Editing a nanobody against an OmpR/PhoB-type domain

Our target is an OmpR/PhoB-type domain-containing protein from Enterobacterales.

Target sequence: MPTEVYGFIINGCVIFNVEKRKLICYQDESADMAFSIKIVSLNDTQSRLLSFLLRNRGDDFIDKENIMESVWDDFGLSSSSQRLWQSVNDLRKKLFVVGVKNDIIINVHGAGYKIDDSQVLSLYAY

Starting nanobody, numbered sequentially rather than by an antibody scheme: QVQLVESGGGLVQAGGSLRLSCAASGRTSDILAMGWFRQAQGKEREFVATIVWRVGRTYYTNSVKGRFTISRDDATNTVYLQMNSLKPEDTAIYYCAAYLPDPSDPGDIGEAKDYWGQGTQVTVSS

Here is the predicted structure of the unmutated complex.
Amino acid sequence: MPTEVYGFIINGCVIFNVEKRKLICYQDESADMAFSIKIVSLNDTQSRLLSFLLRNRGDDFIDKENIMESVWDDFGLSSSSQRLWQSVNDLRKKLFVVGVKNDIIINVHGAGYKIDDSQVLSLYAY
Amino acid sequence: QVQLVESGGGLVQAGGSLRLSCAASGRTSDILAMGWFRQAQGKEREFVATIVWRVGRTYYTNSVKGRFTISRDDATNTVYLQMNSLKPEDTAIYYCAAYLPDPSDPGDIGEAKDYWGQGTQVTVSS
Repeated sequence: MPTEVYGFIINGCVIFNVEKRKLICYQDESADMAFSIKIVSLNDTQSRLLSFLLRNRGDDFIDKENIMESVWDDFGLSSSSQRLWQSVNDLRKKLFVVGVKNDIIINVHGAGYKIDDSQVLSLYAY
Repeated sequence: QVQLVESGGGLVQAGGSLRLSCAASGRTSDILAMGWFRQAQGKEREFVATIVWRVGRTYYTNSVKGRFTISRDDATNTVYLQMNSLKPEDTAIYYCAAYLPDPSDPGDIGEAKDYWGQGTQVTVSS
């Protein structure tokens, strides 16, 4: 059976579970006797946006019109460049809060976005 | 709520092995991770090992790396701790822990809630 991506590992430590719409940081405290888990929830649009960007991370860049189509238009929602920009900004804030300290979403001015592929691994369901 | 039942503790000579088991019941579909902590007499409870439920990634405190192995059985919601090359300083009460989303937290940002078993005694004689 072809594998379906169910999530991603970001920066080696943060798990994005697409179905549950959660960003989860499992803190590895090698010098500490503690273990903790931070959880950040995404809404439907945020989860689709992040999933779309990460699924297409191998491309030179991800075209903003394709993003708007896949994340908004295909779901019967209105889209715009401003709405996309705001949603990416909101995602960046949530990624930072959960533990992704280096911004993995790179602006490609006038065209769209690119993902720092070196920081992301896909998780497959079999 | 989740209920955790540990078993497998006991008395063993230094260099020996024990296998701890912890079965989870109740709200098990939401489990993010399960693991083991231990508390020696007169000391604070310390992290031993954790396994991330969906992906199987493991974390260990430094003093047990190479000697202890954490594993899981998804079908029975059971986590195991295989303890080899046991030392007297491993003597402690071993507690099973489970981490789940906190249902009382309405916000987008939070920490997992931890649930604990009653503990099982491991005693390693010299």

Every structure and every change in binding here is a model's prediction, not a measurement.

We begin with two nanobody edits, Arg57→Ile in CDR2 and Ile109→Val in CDR3. Arg57 hydrogen-bonds to the backbone of target Gly12, and Ile109 rests against target Val40 and Val97. The modelled interaction gets stronger, so this variant becomes the parent, the design we edit next. Ile57 only grazes target Ile9, Ile15 and Leu123, while Val109 keeps both valine partners. Removing a charge beside a greasy patch may help, but we cannot separate the edits.

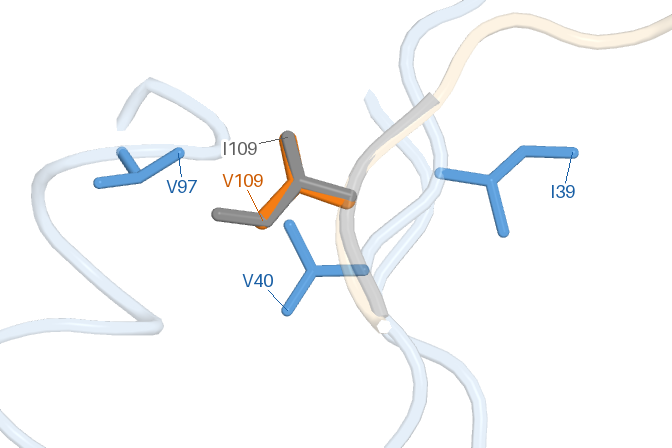
Ile109→Val beside target Ile39, Val40 and Val97, with the old side chain gray, the new one orange and the target's residues blue. Here and below, any dashes link polar atoms that lie close in one sampled model; the description keeps to bonds found in a majority of the models.

Next is Asp114→Lys in CDR3, where the aspartate has no lasting contact with the target. Predicted affinity increases, and we keep the edit. The lysine merely brushes target Phe35, which trades binder Phe37 for Tyr59 as a partner. The charge reversal may matter, though the contacts do not explain the gain.

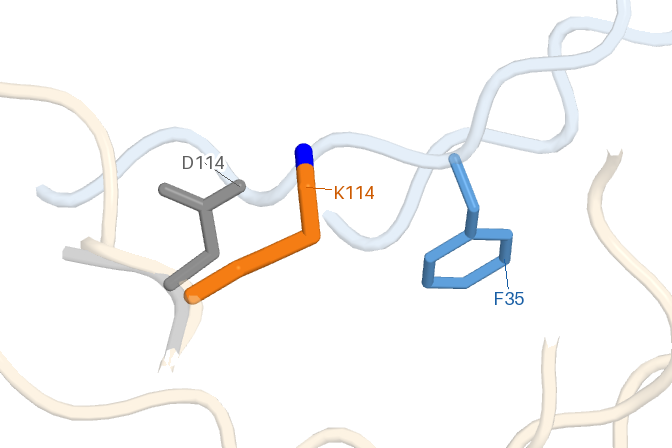
Asp114→Lys near target Phe35.

Now take Ser29→Gly in CDR1, Val55→Gly in CDR2 and Val109→Ile. The backbone of Ser29 hydrogen-bonds to target Lys20, Val55 touches target Tyr6, and Val109 sits on the two target valines. Computed binding goes down, and the parent stays. Ile109 keeps those partners and the Gly55 backbone bonds to Tyr6, but Lys20 loses both its bond to binder position 29 and its salt bridge with binder Asp30. Two glycines may leave the loops too loose.

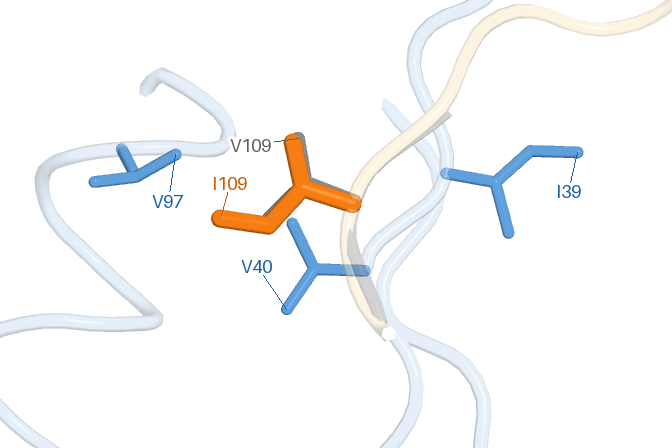
Val109→Ile beside target Ile39, Val40 and Val97.

Our next variant combines Leu32→Val, Val52→Phe and Gly110→Glu, one in each CDR. Leu32 touches target Ile39 and bonds through its backbone to target Tyr26, Val52 lies against target Ile15 and Tyr26, and Gly110 pairs backbones with Ile39. It comes out ahead in the prediction, and all three edits carry forward. Phe52 additionally reaches target Ile24 and Ile37, Val32 shifts to Ile24, and Glu110 preserves the backbone bond. The ring plausibly fills a hydrophobic hollow, although its contribution is not isolated.

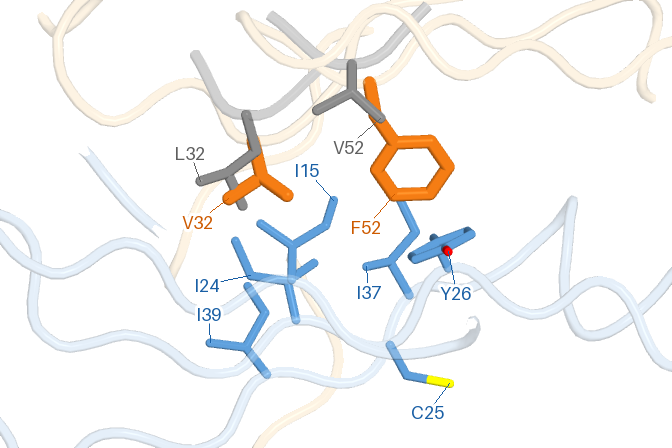
Val52→Phe and Leu32→Val among target Ile15, Ile24, Tyr26, Ile37 and Ile39.

What about Phe52→Tyr, adding a hydroxyl to the ring that sits among target Ile15, Ile24, Tyr26 and Ile37? Predicted binding is sharply reduced, so phenylalanine stays. Tyrosine keeps those neighbours and even hydrogen-bonds to the backbone of target Cys25 and Tyr26, so the contacts alone do not explain the loss. Perhaps burying the hydroxyl costs more than those bonds repay.

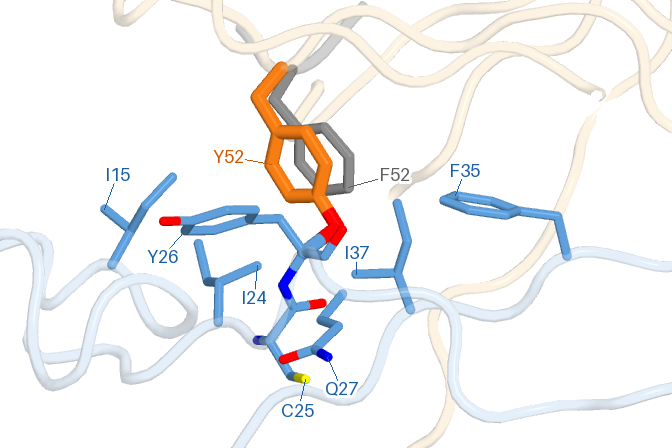
Phe52→Tyr among target Ile15, Ile24, Cys25, Tyr26 and Ile37.

Consider Ala33→Val, Val109→Ser and Glu111→Arg together. Ala33, in CDR1, grazes target Ile37, Val109 covers target Val40 and Val97, and Glu111 leans on target Ser36. The modelled interaction gets much weaker, and we drop the variant. The model cannot place this nanobody reliably, so there are no new contacts to read. Crowding, lost hydrophobic contact and reversed charge are all possible causes.

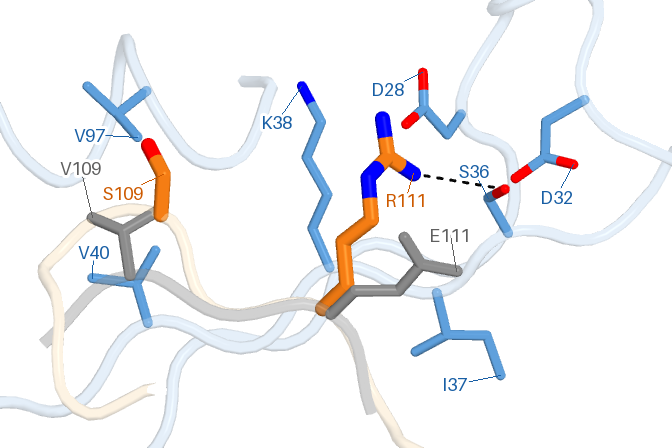
Glu111→Arg and Val109→Ser with target Asp28, Ser36, Lys38, Val40 and Val97.

In CDR2 we try Thr50→Val, at a residue with no consistent target partner. Computed binding goes up, giving us a new parent. Val50 settles against target Phe35, and the framework joins in: binder Glu46 meets target Met33, while binder Phe47 touches target Ser30 and pairs backbones with Met33. Exchanging a hydroxyl for a methyl probably gives this target loop a better nonpolar seat without adding bulk.

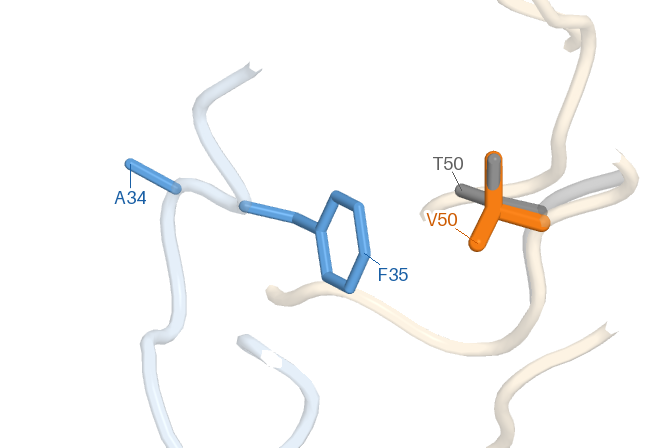
Thr50→Val beside target Ala34 and Phe35.

Here is Val109→Ser alone, replacing the side chain that lies on target Val40 and Val97. It comes out behind in the prediction and is set aside. Serine only skims those valines and target Lys38 and Ile39. A small polar group is probably a poor cover for this hydrophobic spot.

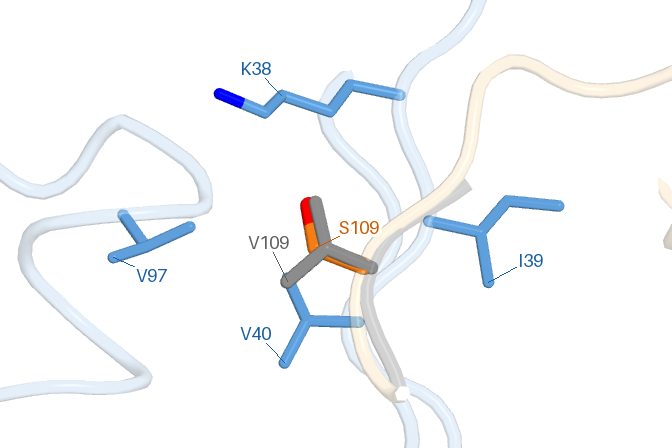
Val109→Ser beside target Lys38, Ile39, Val40 and Val97.

Over in CDR1, Asp30→Tyr changes the residue that forms a salt bridge with target Lys20. Predicted affinity decreases steeply, and we retain aspartate. Tyrosine finds no stable partner, which suggests that the charge pair is an important anchor.

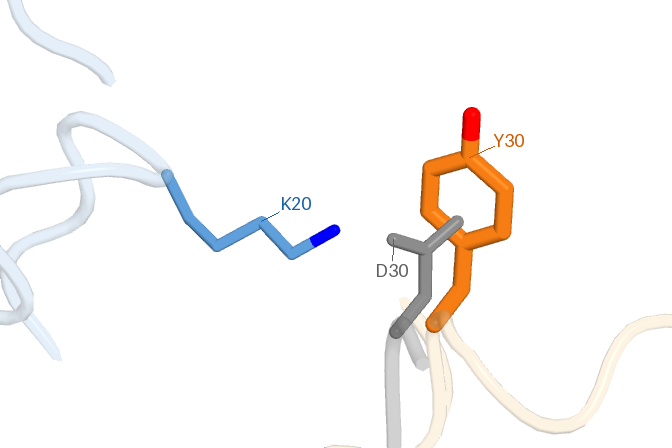
Asp30→Tyr near target Lys20.

We now isolate Glu111→Arg, where the glutamate touches and hydrogen-bonds to target Ser36. The modelled interaction gets weaker, so the parent stands. Arginine gains a salt bridge with target Asp28 and touches target Lys38, but the Ser36 hydrogen bond goes, as does the backbone bond between binder Asp108 and target Ser41. The new charge pair seems to come at the price of disturbing CDR3.

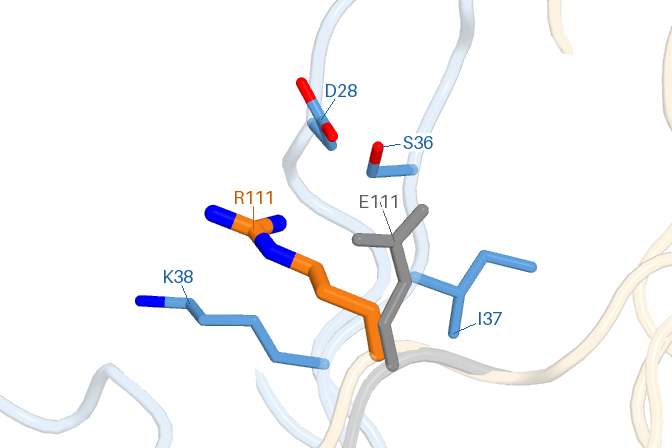
Glu111→Arg with target Asp28, Ser36 and Lys38.

Two CDR2 edits follow, Val50→Ile and Tyr59→Asn. Both old residues touch target Phe35, and Tyr59 also lies along target Tyr26, Gln27 and Asp28, bonding to the Tyr26 backbone. Predicted binding is essentially unchanged, and neither edit is kept. Both new residues still reach Phe35, and Asn59 preserves the hydrogen bond despite touching less. Those may be the contacts that matter, or the edits may offset each other.

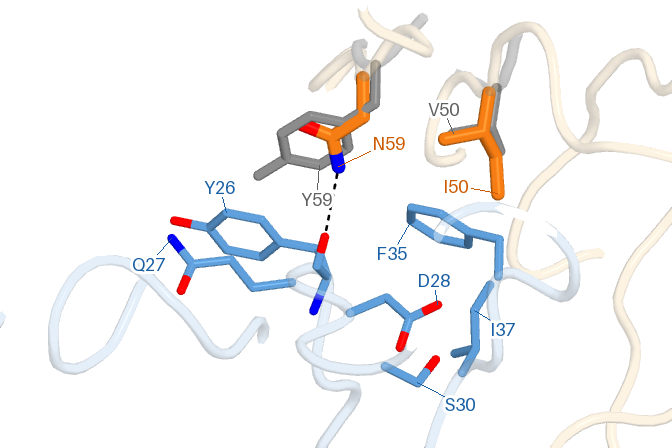
Tyr59→Asn and Val50→Ile with target Tyr26, Gln27, Asp28 and Phe35.

Then come Ser29→Asn, Arg54→Asn and Ile57→Val. In this parent, Ser29 brushes target Lys20, Arg54 lies against target Tyr6, and Ile57 meets target Tyr26. The variant comes out far behind in the prediction and is discarded. Asn29 and Val57 keep similar contacts, whereas Asn54 hardly reaches target Tyr6 and Asn17. Shortening residue 54 is a reasonable suspect, though binder Tyr99 also loses target Phe35.

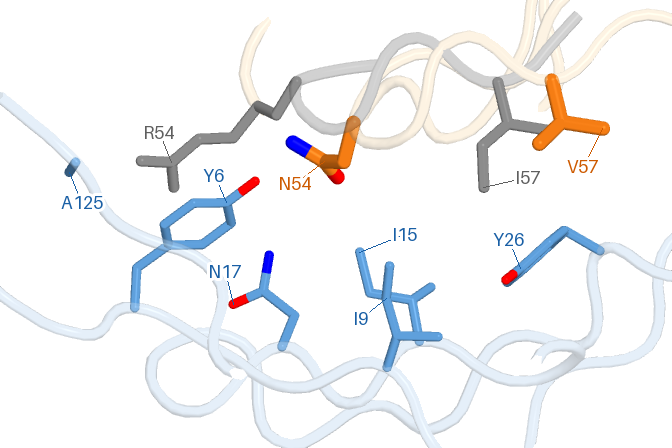
Arg54→Asn and Ile57→Val with target Tyr6, Asn17 and Tyr26.

Ser29→Asp puts a negative charge where serine lightly touches target Lys20. Computed binding stays about level, and we keep serine. Aspartate makes the same glancing contact with no salt bridge, so simply being near an opposite charge appears insufficient.

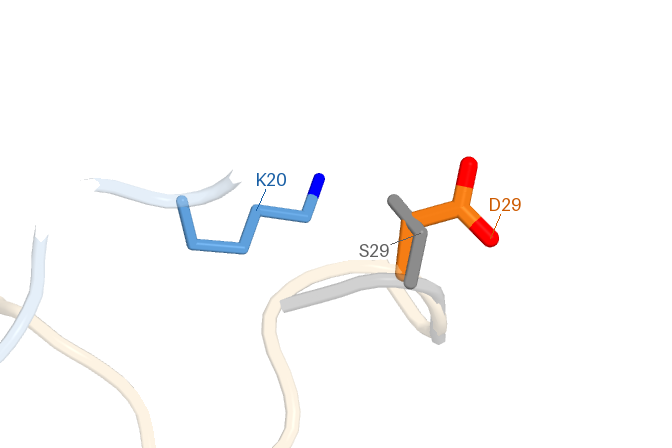
Ser29→Asp near target Lys20.

With Arg54→Glu we reverse the charge of the CDR2 residue resting on target Tyr6. Predicted affinity decreases, and arginine remains. Glutamate hydrogen-bonds to target Asn17 but leaves the ring, and binder Asp30 loses its salt bridge. Arginine's long, flat, positive side chain probably suits an aromatic neighbour better.

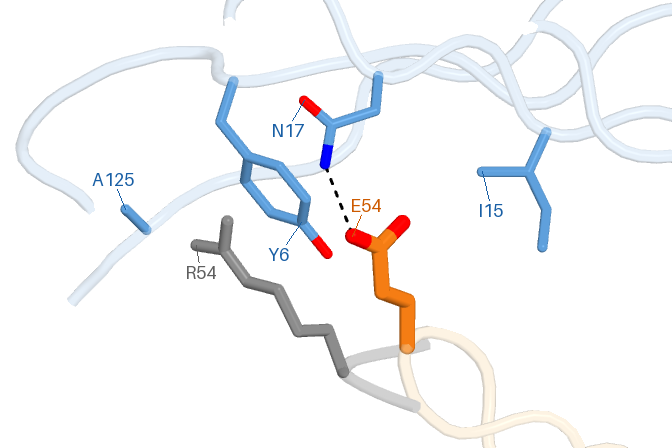
Arg54→Glu beside target Tyr6 and Asn17.

Now we pair Ser29→Asp with Ala112→Pro. Ser29 grazes target Lys20, while Ala112, in CDR3, touches target Ile39 and pairs backbones with target Ile37. Computed binding goes down a long way, leaving the parent in place. Proline touches both isoleucines but loses the backbone bond, and binder residues 29 and 30 let go of Lys20. Since Ser29→Asp alone is neutral, proline is the likely cause: it has no amide hydrogen to donate and constrains the backbone.

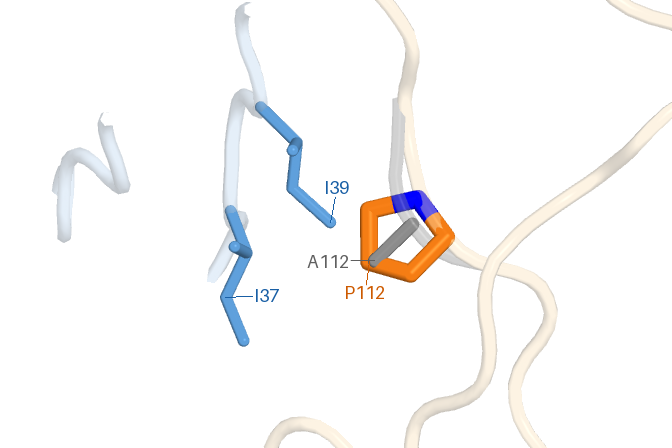
Ala112→Pro beside target Ile37 and Ile39.

Phe52→Tyr returns on the parent carrying Val50, where the ring touches target Phe35 as well as Ile15, Ile24, Tyr26 and Ile37. Predicted binding is reduced, and the edit is not kept. Tyrosine has the same neighbours, this time without hydrogen bonds to the target. Both results fit a hydrophobic site that accommodates a hydroxyl poorly.

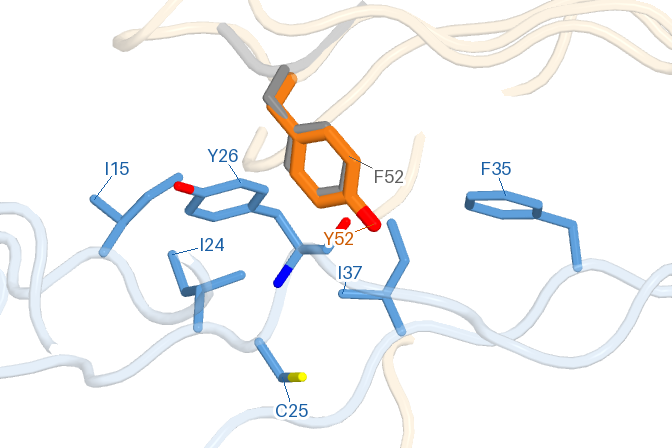
Phe52→Tyr among target Ile15, Ile24, Tyr26, Phe35 and Ile37.

Ser29→Thr adds a methyl to the residue skimming target Lys20. The modelled interaction is about as strong as before, so the parent holds. Threonine's contact is just as faint, as we might expect at the edge of an interface.

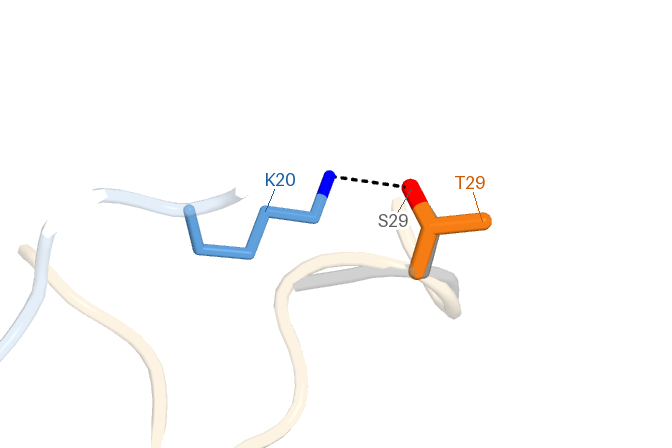
Ser29→Thr near target Lys20.

Take Ala33→Asn with Ile57→Leu, where Ala33 just reaches target Ile37 and Ile57 rests on target Tyr26. Predicted affinity decreases greatly, and both edits are dropped. The model finds no trustworthy arrangement for the complex. Both variants that enlarge residue 33 end this way, hinting at limited room, but each carries other edits.

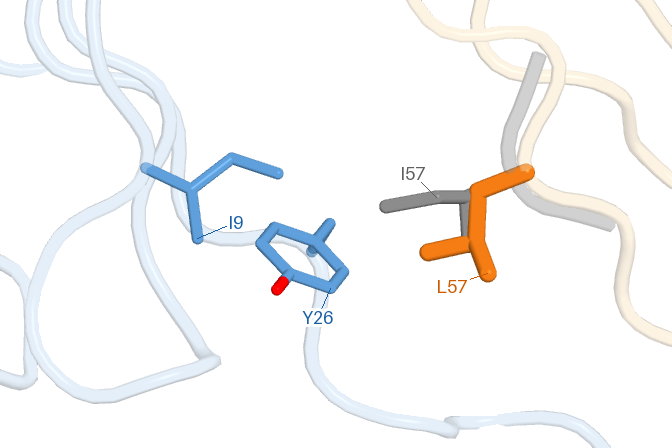
Ile57→Leu, laid onto the parent's pose, with target Ile9 and Tyr26.

The best design, then, carries Leu32→Val, Thr50→Val, Val52→Phe, Arg57→Ile, Ile109→Val, Gly110→Glu and Asp114→Lys. It comes out far ahead of the start in the prediction, with a confidently modelled interface.

Final sequence: QVQLVESGGGLVQAGGSLRLSCAASGRTSDIVAMGWFRQAQGKEREFVAVIFWRVGITYYTNSVKGRFTISRDDATNTVYLQMNSLKPEDTAIYYCAAYLPDPSDPGDVEEAKKYWGQGTQVTVSS

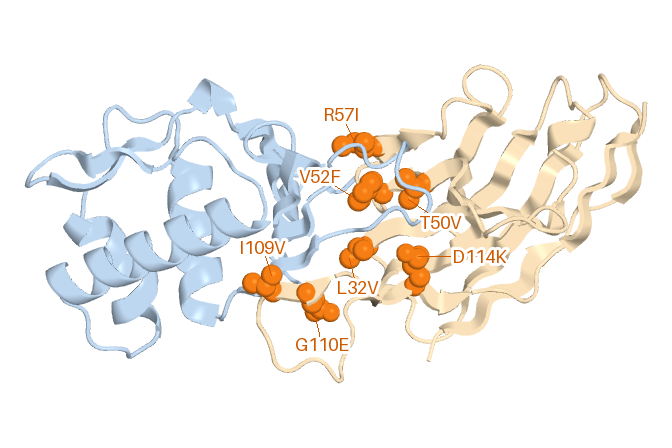
The whole final complex, with the target pale blue, the binder pale orange and side chains that differ from the start as orange spheres.

So what does this target want? The predictions favor a hydrophobic centre, with binder Phe52 among target Ile15, Ile24, Tyr26, Phe35 and Ile37, and a nonpolar side chain such as valine at binder position 50 against Phe35. They favor a CDR3 whose residues 108, 110 and 112 pair backbones with target Ser41, Ile39 and Ile37, with a branched hydrophobic residue at 109 covering target Val40 and Val97. Around these, they favor binder Asp30 at target Lys20, binder Arg54 on target Tyr6 and binder Glu111 at target Ser36, while binder position 29 accepts several small polar residues.

The predictions argue against a hydroxyl on the binder's ring at 52, serine at 109, proline at 112, charge reversal at 54 or 111, and giving up the salt bridge at 30. More tentatively, they favor leaving position 33 as small as alanine.